Biochemist: The target is a bacterial S-adenosylmethionine tRNA ribosyltransferase, or possibly one domain of it: MAAQNNDTRGSNRDVRTAIMQLLAARGPDKTICPSEAARRVRPDAWRPLLPIVREAAGQLAAAGTIVVQQGDRTVDVADARGPIRLALASGKSQQQNSQDEKPDP

The binder is a nanobody, numbered sequentially along its chain, and starts as: EVQLLESGGGLVQPGGSLRLSCAASGRAFVIFTAAWFRQAPGKERELVSEIAVDLDIKYADSVKGRFTISRDNSKNTLYLQMNSLKPEDTAVYYCNAKDPFSPNAPRYWGQGTLVTVSS

A model of the two together, with the target as the first chain:
């Protein structure tokens, strides 16, 4: 039986994939917004996906794959008010602790 | 572009446990689908478990309920927790990574770590 709903469970997985595909293509120093991921999944009916994008972003952030940002701050998507950006988590933790932050004598 | 190094193999009695690790070096391990494969003597290499970038996880039927794949992106490391080990789990275990978004992407393989389950 193929109920014609939006298939929310499949949409969440498709949104997680879209987020990762967009971020991989854009690179570690760039961000995306939720509507980019939604539009990639359903360009003609993307607005209903926006809550699902926030949920997917939360799952990816909890797994340590991405961070959710407002401005330069990493935020918890569940607590965020207003527009958010998504980025690969590897762009924030440092391999060096670091010359930009505190030089040696 | 990505180098993979497995560790944690060894000799263990049936019913025992081992935890395999795969340290990745290079860029952006987080964007790869990561997996464990194994190859027993005389057999073809087979998928044991895989964790996709969308967090979907697969297990071979023969290991479901006994093995758990996980990944710590902050340490760039993939793990395989192997419990209730059986002699038929004896194999060289290989870490694997593949860019799921490039159709021409090579698969990256580690050198392998030997797991022997024997009384």
């Amino acid at each position: 039986m193929a109920a014609q709903n939006n298939d929310t469970r499949g949409s969440n997985r498709d949104v997680r994939t879209a987020i990762m595909q967009l971020l991989a293509a854009r690179g570690p120093d760039k961000t995306i917004c939720p509507s980019e991921a939604a539009r990639r999944v359903r360009p003609d009916a993307w607005r209903p996906l926006l809550p699902i994008v926030r949920e997917a972003a939360g799952q990816l952030a909890a797994a340590g794959t991405i961070v959710v940002q407002q401005g330069d701050r990493t935020v918890d998507v569940a607590d965020a008010r207003g527009p958010i950006r998504l980025a690969l988590a590897s762009g924030k933790s440092q391999q060096q602790n670091s010359q930009d932050e505190k030089p040696d004598p | 572009e990505v180098q993979l190094l497995e560790s944690g193999g060894g000799l263990v009695q049936p019913g025992g446990s081992l935890r395999l690790s795969c340290a990745a070096s290079g860029r952006a391990f987080v964007i790869f689908t990561a997996a464990w494969f194994r190859q027993a003597p005389g057999k073809e290499r087979e998928l044991v478990s895989e964790i996709a970038v969308d967090l979907d996880i697969k297990y071979a039927d023969s290991v479901k309920g006994r093995f758990t794949i996980s990944r710590d992106n902050s340490k760039n490391t993939l793990y395989l927790q192997m419990n209730s080990l059986k002699p038929e789990d004896t194999a060289v275990y290989y870490c694997n990574a593949k860019d799921p978004f490039s159709p021409n992407a090579p698969r990256y393989w580690g050198q392998g770590t030997l797991v022997t389950v024997s009384s």

Where does it sit?

Structural biologist: Against a helical face of the target carrying R13, R16, T17, M20, Q21 and A24, and beside target L60, A63, T65 and L88. All three CDRs take part, along with framework N73. The structures and the changes in binding are all computed, and none is measured.

Biochemist: What does V53P do? That CDR2 valine rests on target M20.

Structural biologist: The modelled interface improves, and this mutant becomes the reference. Proline keeps the M20 contact, while binder L55 loses target Q59. Contacts don't explain the gain; perhaps the ring steadies the loop.

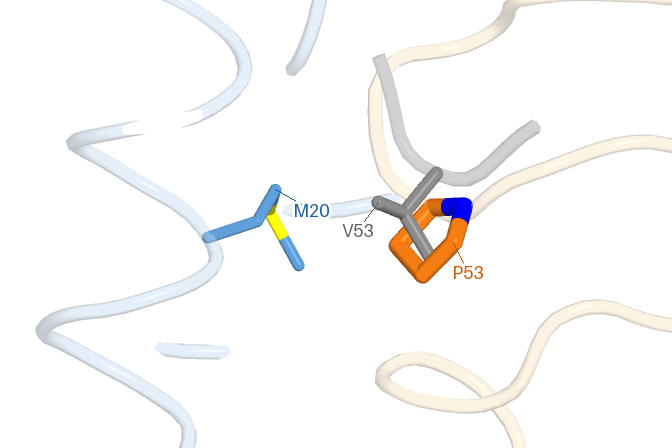
V53P beside target M20, with the old side chain gray, the new one orange and target residues blue. Dashes in these pictures mark polar contacts in a single prediction; the description keeps to bonds found in a majority of the models.

Biochemist: And I31N with D54S? In CDR1, I31 lies against target A24 and L88. In CDR2, D54 pairs with target R13 and hydrogen-bonds to R16 and T17.

Structural biologist: Predicted affinity falls. N31 only grazes target M20 and L88. S54 keeps a backbone hydrogen bond to R16 but loses R13 and T17, although binder D56 gains a salt bridge to R16. Weaker nonpolar packing or the lost polar contacts could be responsible.

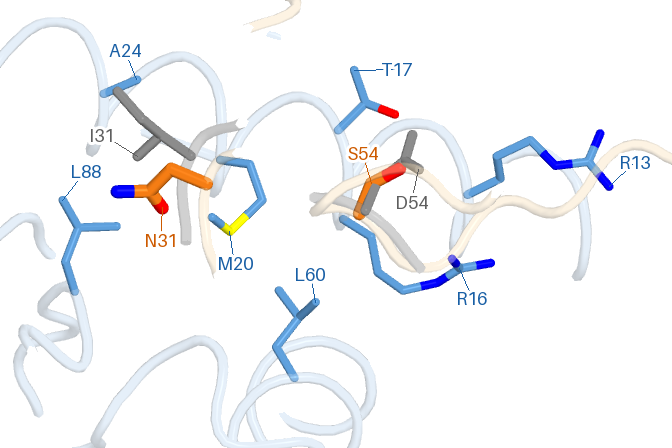
I31N and D54S near target R13, R16, T17, A24 and L88.

Biochemist: What about I31L with L55G? I31 meets target A24 and L88, and CDR2's L55 covers target L60 and A63.

Structural biologist: The modelled interface deteriorates sharply. L31 keeps those partners and adds target M20, but G55 scarcely reaches A63, and binder D54 loses its hydrogen bonds to target R16 and T17. Glycine probably uncovers a hydrophobic patch and loosens CDR2, though it isn't tested alone.

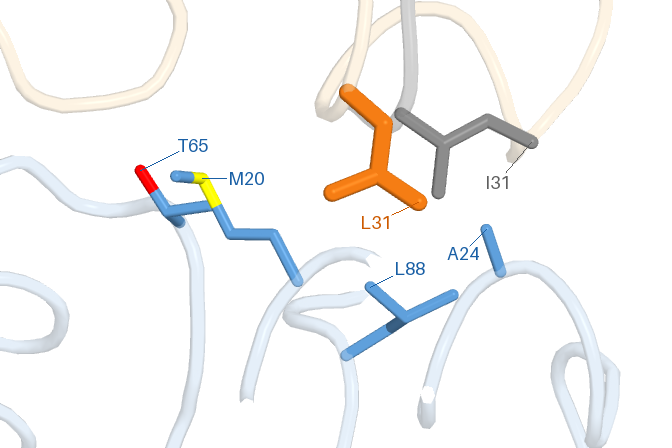
I31L among target M20, A24, T65 and L88.

Biochemist: How does P53Y with F101Y fare? P53 touches target M20, and F101 in CDR3 lies across target M20, Q21 and A24.

Structural biologist: The pair is predicted to be severely damaging. No reliable pose emerges, so there are no contacts to interpret. Extra bulk at 53 or a hydroxyl at 101 might be hard to accommodate.

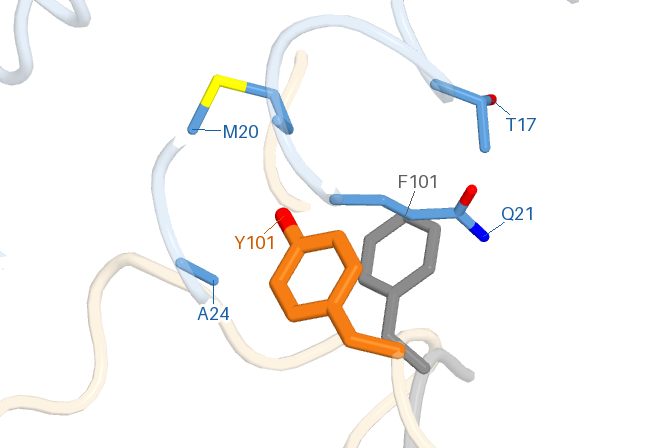
F101Y with target T17, M20, Q21 and A24.

Biochemist: And F101L alone, replacing that ring on target M20, Q21 and A24?

Structural biologist: Predicted affinity falls steeply, again without a trustworthy pose. Leucine is hydrophobic too, so the helix seems to need something more specific, perhaps a broad, flat ring.

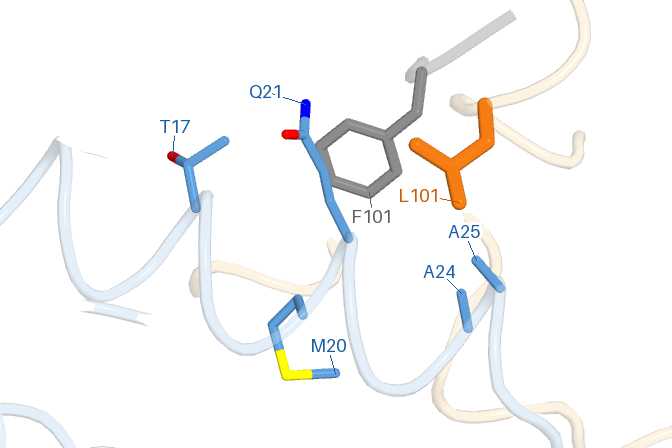
F101L with target M20, Q21, A24 and A25.

Biochemist: What happens with I31L and D54N? I31 sits on target A24 and L88, and D54 on target R13, R16 and T17.

Structural biologist: This is predicted to be advantageous, and both mutations enter the reference. L31 keeps the same partners. N54 gives up the R13 salt bridge but retains the hydrogen bonds, and binder D56 now pairs with R16 as well as R13. A neutral 54 may leave R16 freer for D56, but the credit can't be divided between the mutations.

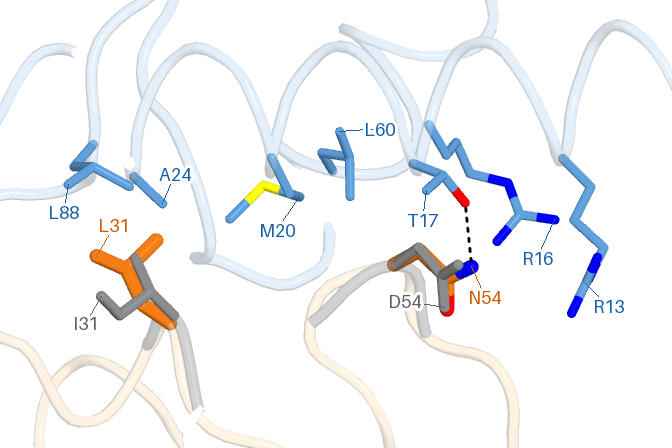
I31L and D54N near target R13, R16, T17, A24 and L88.

Biochemist: Take L31F with F101P. L31 contacts target A24 and L88, and F101 target M20, Q21 and A24.

Structural biologist: The modelled interface deteriorates badly. F31 adds target M20 and L23, but P101 makes no lasting contact. Losing the ring at 101 is the likelier cause, given F101L.

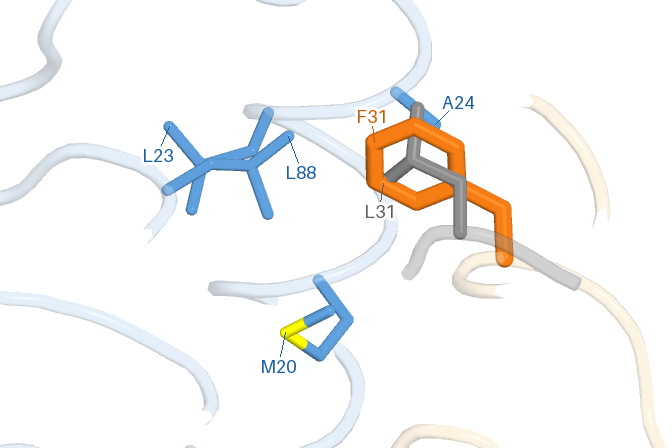
L31F among target M20, L23, A24 and L88.

Biochemist: And V30R with N54S? V30 in CDR1 leans on target T65, and N54 hydrogen-bonds to target R16 and T17.

Structural biologist: Predicted affinity falls. R30 leaves T65 and hydrogen-bonds to the target backbone at G64, A89 and S90, while S54 loses the hydrogen bond to T17. Bonds made by a flexible, exposed arginine may not repay those losses.

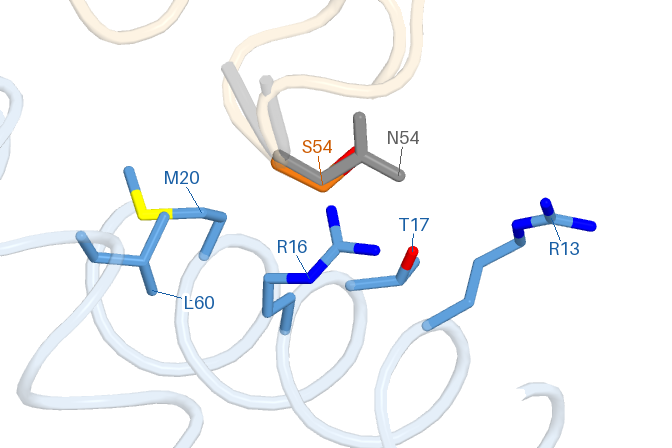
N54S near target R13, R16 and T17.

Biochemist: What of R27K with L31D? Here CDR1's R27 forms a salt bridge with target D29, and L31 rests on target A24 and L88.

Structural biologist: They are predicted to be highly damaging, and the binder has no dependable placement. I suspect the aspartate, since burying a charge against alanine and leucine is costly.

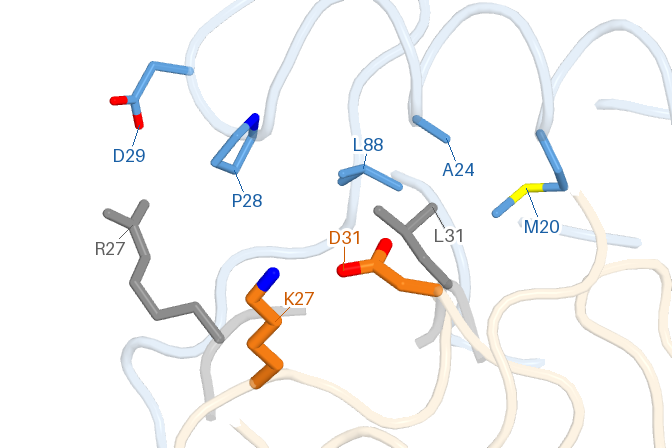
R27K and L31D laid onto the reference pose, near target A24, D29 and L88.

Biochemist: How about A28H in CDR1 with D99N in CDR3? Neither original residue touches the target consistently.

Structural biologist: The modelled interface improves, and the reference takes on both. The pose shifts, H28 settles against target P28, and binder N73 gains a hydrogen bond to the backbone of target A63. N99 still makes no stable contact. Rings pack well against proline, which may help, but an indirect effect of removing the charge at 99 is also possible.

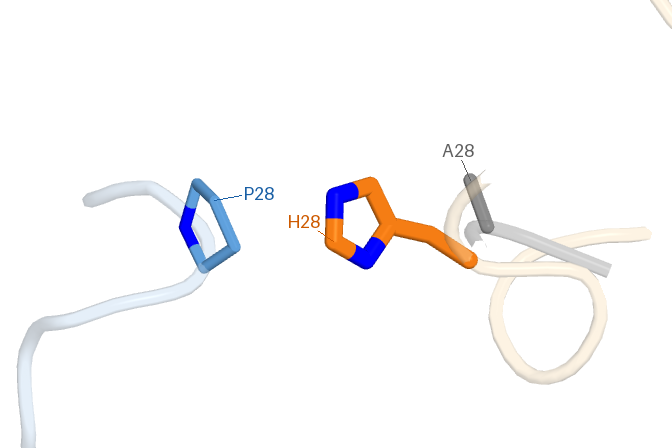
A28H beside target P28, with the old binder laid onto the new pose.

Biochemist: And N54D with P106I? N54 bonds to target R16 and T17, while P106 in CDR3 has no regular partner.

Structural biologist: Predicted affinity falls as the pose moves. D54 keeps the hydrogen bonds and I106 stays off the target, but binder D56 loses its salt bridge to R16 and its packing on R13. That fits the idea of nearby aspartates competing, although P106I could also reshape CDR3.

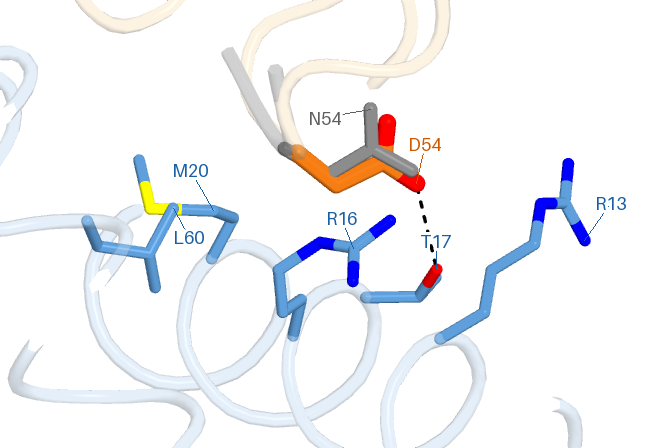
N54D near target R13, R16 and T17.

Biochemist: What does F101M do to the contact with target M20, Q21 and A24?

Structural biologist: It is predicted to be strongly damaging. The binder shifts, methionine holds only Q21, and binder N73 loses target A63 and G64. A flexible chain apparently anchors this end less well than the ring.

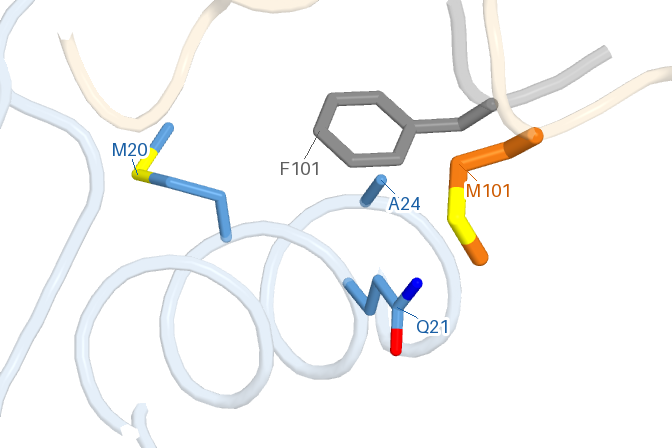
F101M with target M20, Q21 and A24.

Biochemist: And F101I, on those same three target residues?

Structural biologist: Predicted affinity falls a long way. Isoleucine reaches only A24, and binder N73 again loses its bond to target A63. The short, branched side chain probably cannot span the patch.

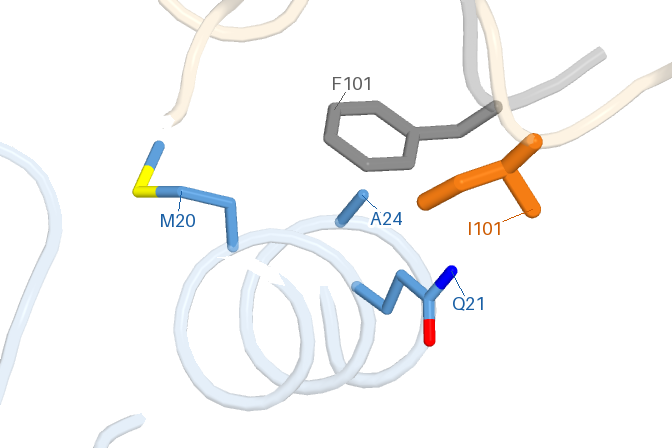
F101I with target M20, Q21 and A24.

Biochemist: What about R27K with Y108F? R27 now just brushes target S93 and Q95, and Y108 in CDR3 has no steady partner.

Structural biologist: The pair is predicted to be tolerated, with no real change, so the reference stands. K27 grazes Q95 and F108 stays clear. Both look peripheral, which supports blaming L31D earlier, though the pose has since shifted.

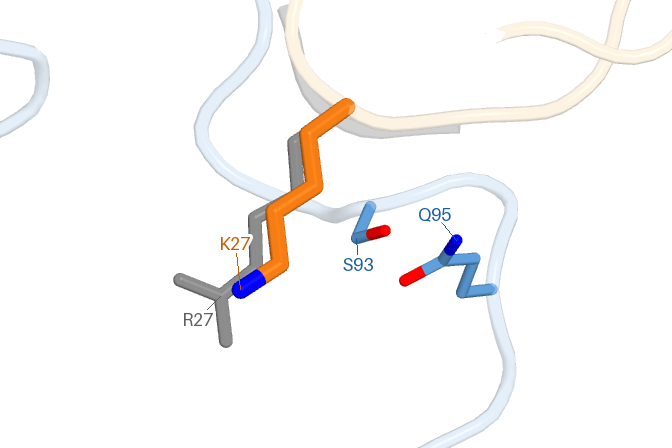
R27K near target S93 and Q95.

Biochemist: And N54W, replacing the asparagine that bonds to target R16 and T17?

Structural biologist: Predicted affinity holds about level, and N54 stays. Tryptophan keeps the backbone hydrogen bond to R16 and packs against T17 instead of bonding to it. There seems to be room here, with packing able to stand in for a polar contact.

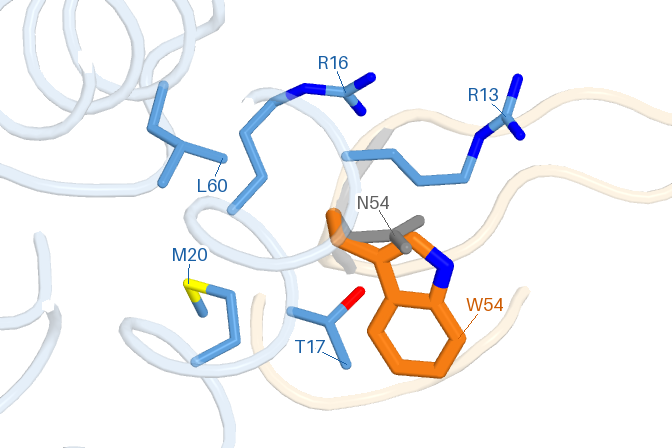
N54W near target R13, R16, T17 and M20.

Biochemist: Consider D56G with R107T. D56 in CDR2 pairs with target R13 and R16, while R107 in CDR3 makes no persistent contact.

Structural biologist: The modelled interface deteriorates and the pose shifts. Neither new residue engages the target. Losing the carboxylate that complements those arginines is the simplest explanation, though R107T may contribute.

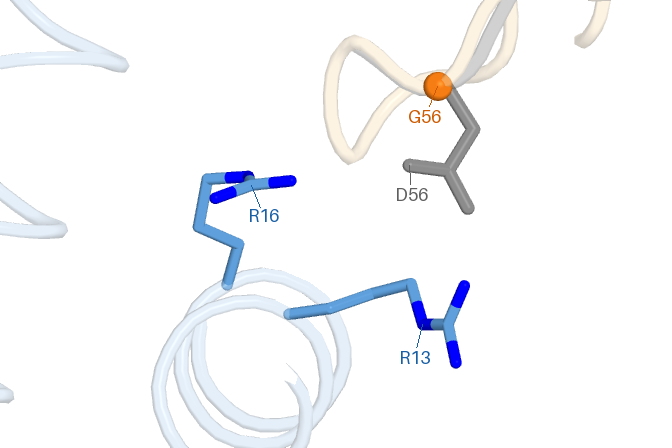
D56G opposite target R13 and R16.

Biochemist: What if L31I and P53V restore the starting residues? L31 touches target A24 and L88, and P53 target M20.

Structural biologist: That is predicted to be damaging. Both positions keep their partners, binder N54 adds packing on target T17, and binder V30 loses target T65. The contacts explain little, but the result agrees with the earlier gain from proline.

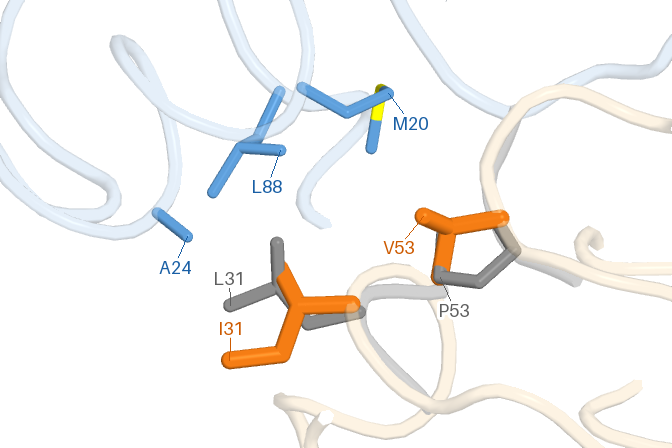
L31I and P53V near target M20, A24 and L88.

Biochemist: And H28Y, where histidine lies on target P28?

Structural biologist: The modelled interface is essentially unchanged, so H28 remains. Tyrosine keeps P28, adds target L88 and S90, and hydrogen-bonds to target D29. Either ring seems to serve, and the extra contacts bring no predicted benefit.

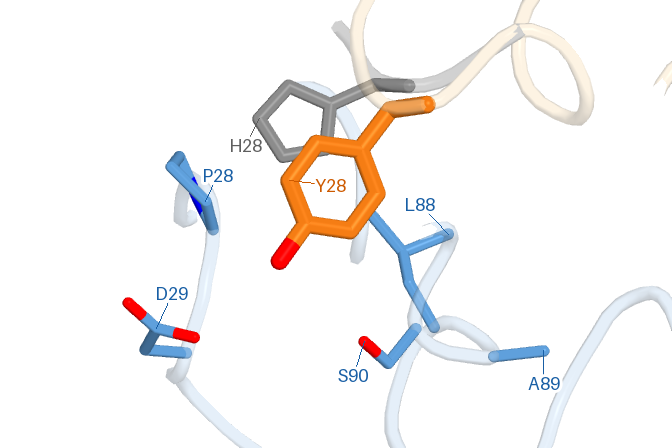
H28Y with target P28, D29, L88 and S90.

Biochemist: What about N54W together with F101M? N54 meets target R16 and T17, and F101 target M20, Q21 and A24.

Structural biologist: Predicted affinity falls, though less than with F101M alone. In a shifted pose, W54 reaches M20 and M101 touches all of phenylalanine's partners, but binder N73 loses its bond to target A63. Tryptophan may partly compensate by adding packing on the same helix.

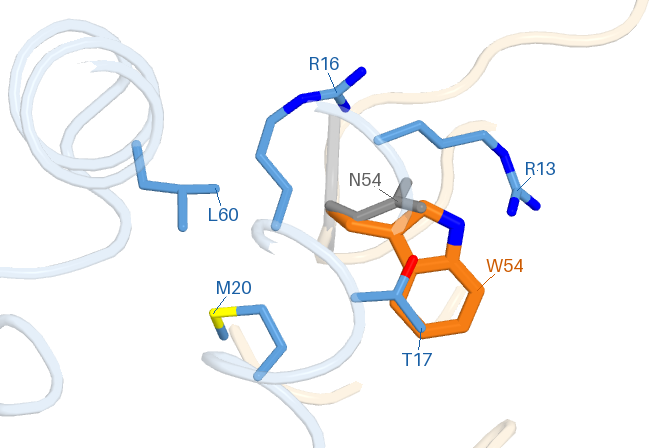
N54W near target R16, T17 and M20.

Biochemist: Which design comes out best?

Structural biologist: The reference carrying A28H, I31L, V53P, D54N and D99N. Its modelled interface is confident and far better than the starting one. Its sequence is: EVQLLESGGGLVQPGGSLRLSCAASGRHFVLFTAAWFRQAPGKERELVSEIAPNLDIKYADSVKGRFTISRDNSKNTLYLQMNSLKPEDTAVYYCNAKNPFSPNAPRYWGQGTLVTVSS

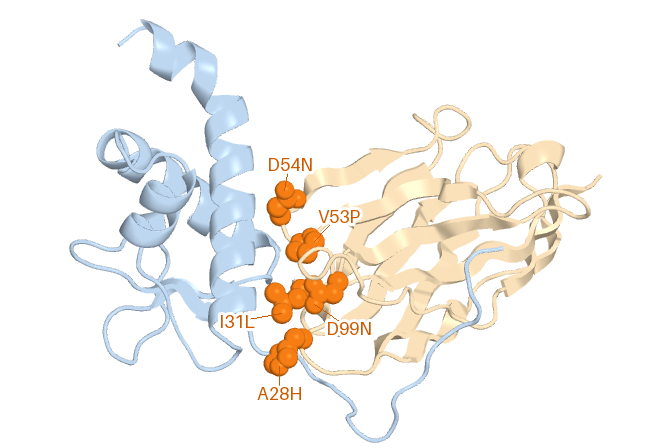
The final complex, with the target pale blue, the binder pale orange and side chains that differ from the start as orange spheres.

Biochemist: So what does this target want from a binder?

Structural biologist: The predictions favor a hydrophobic core with polar contacts beside it. The clearest preference is phenylalanine at binder position 101, across target M20, Q21 and A24. Proline at 53 suits target M20, and, on evidence from paired mutations, leucines suit 31, against target A24 and L88, and 55, against target L60 and A63.

Around that core, they favor aspartate at 56 facing target R13 and R16, asparagine or tryptophan at 54, and histidine or tyrosine at 28 on target P28. Binder V30 and N73 hold the loop at target T65, though neither is tested alone.

They disfavor aliphatic replacements for F101 and, less certainly, polar or charged residues at 31, glycine at 55 or 56, and serine or aspartate at 54. Extra contacts alone are no reason to expect tighter binding.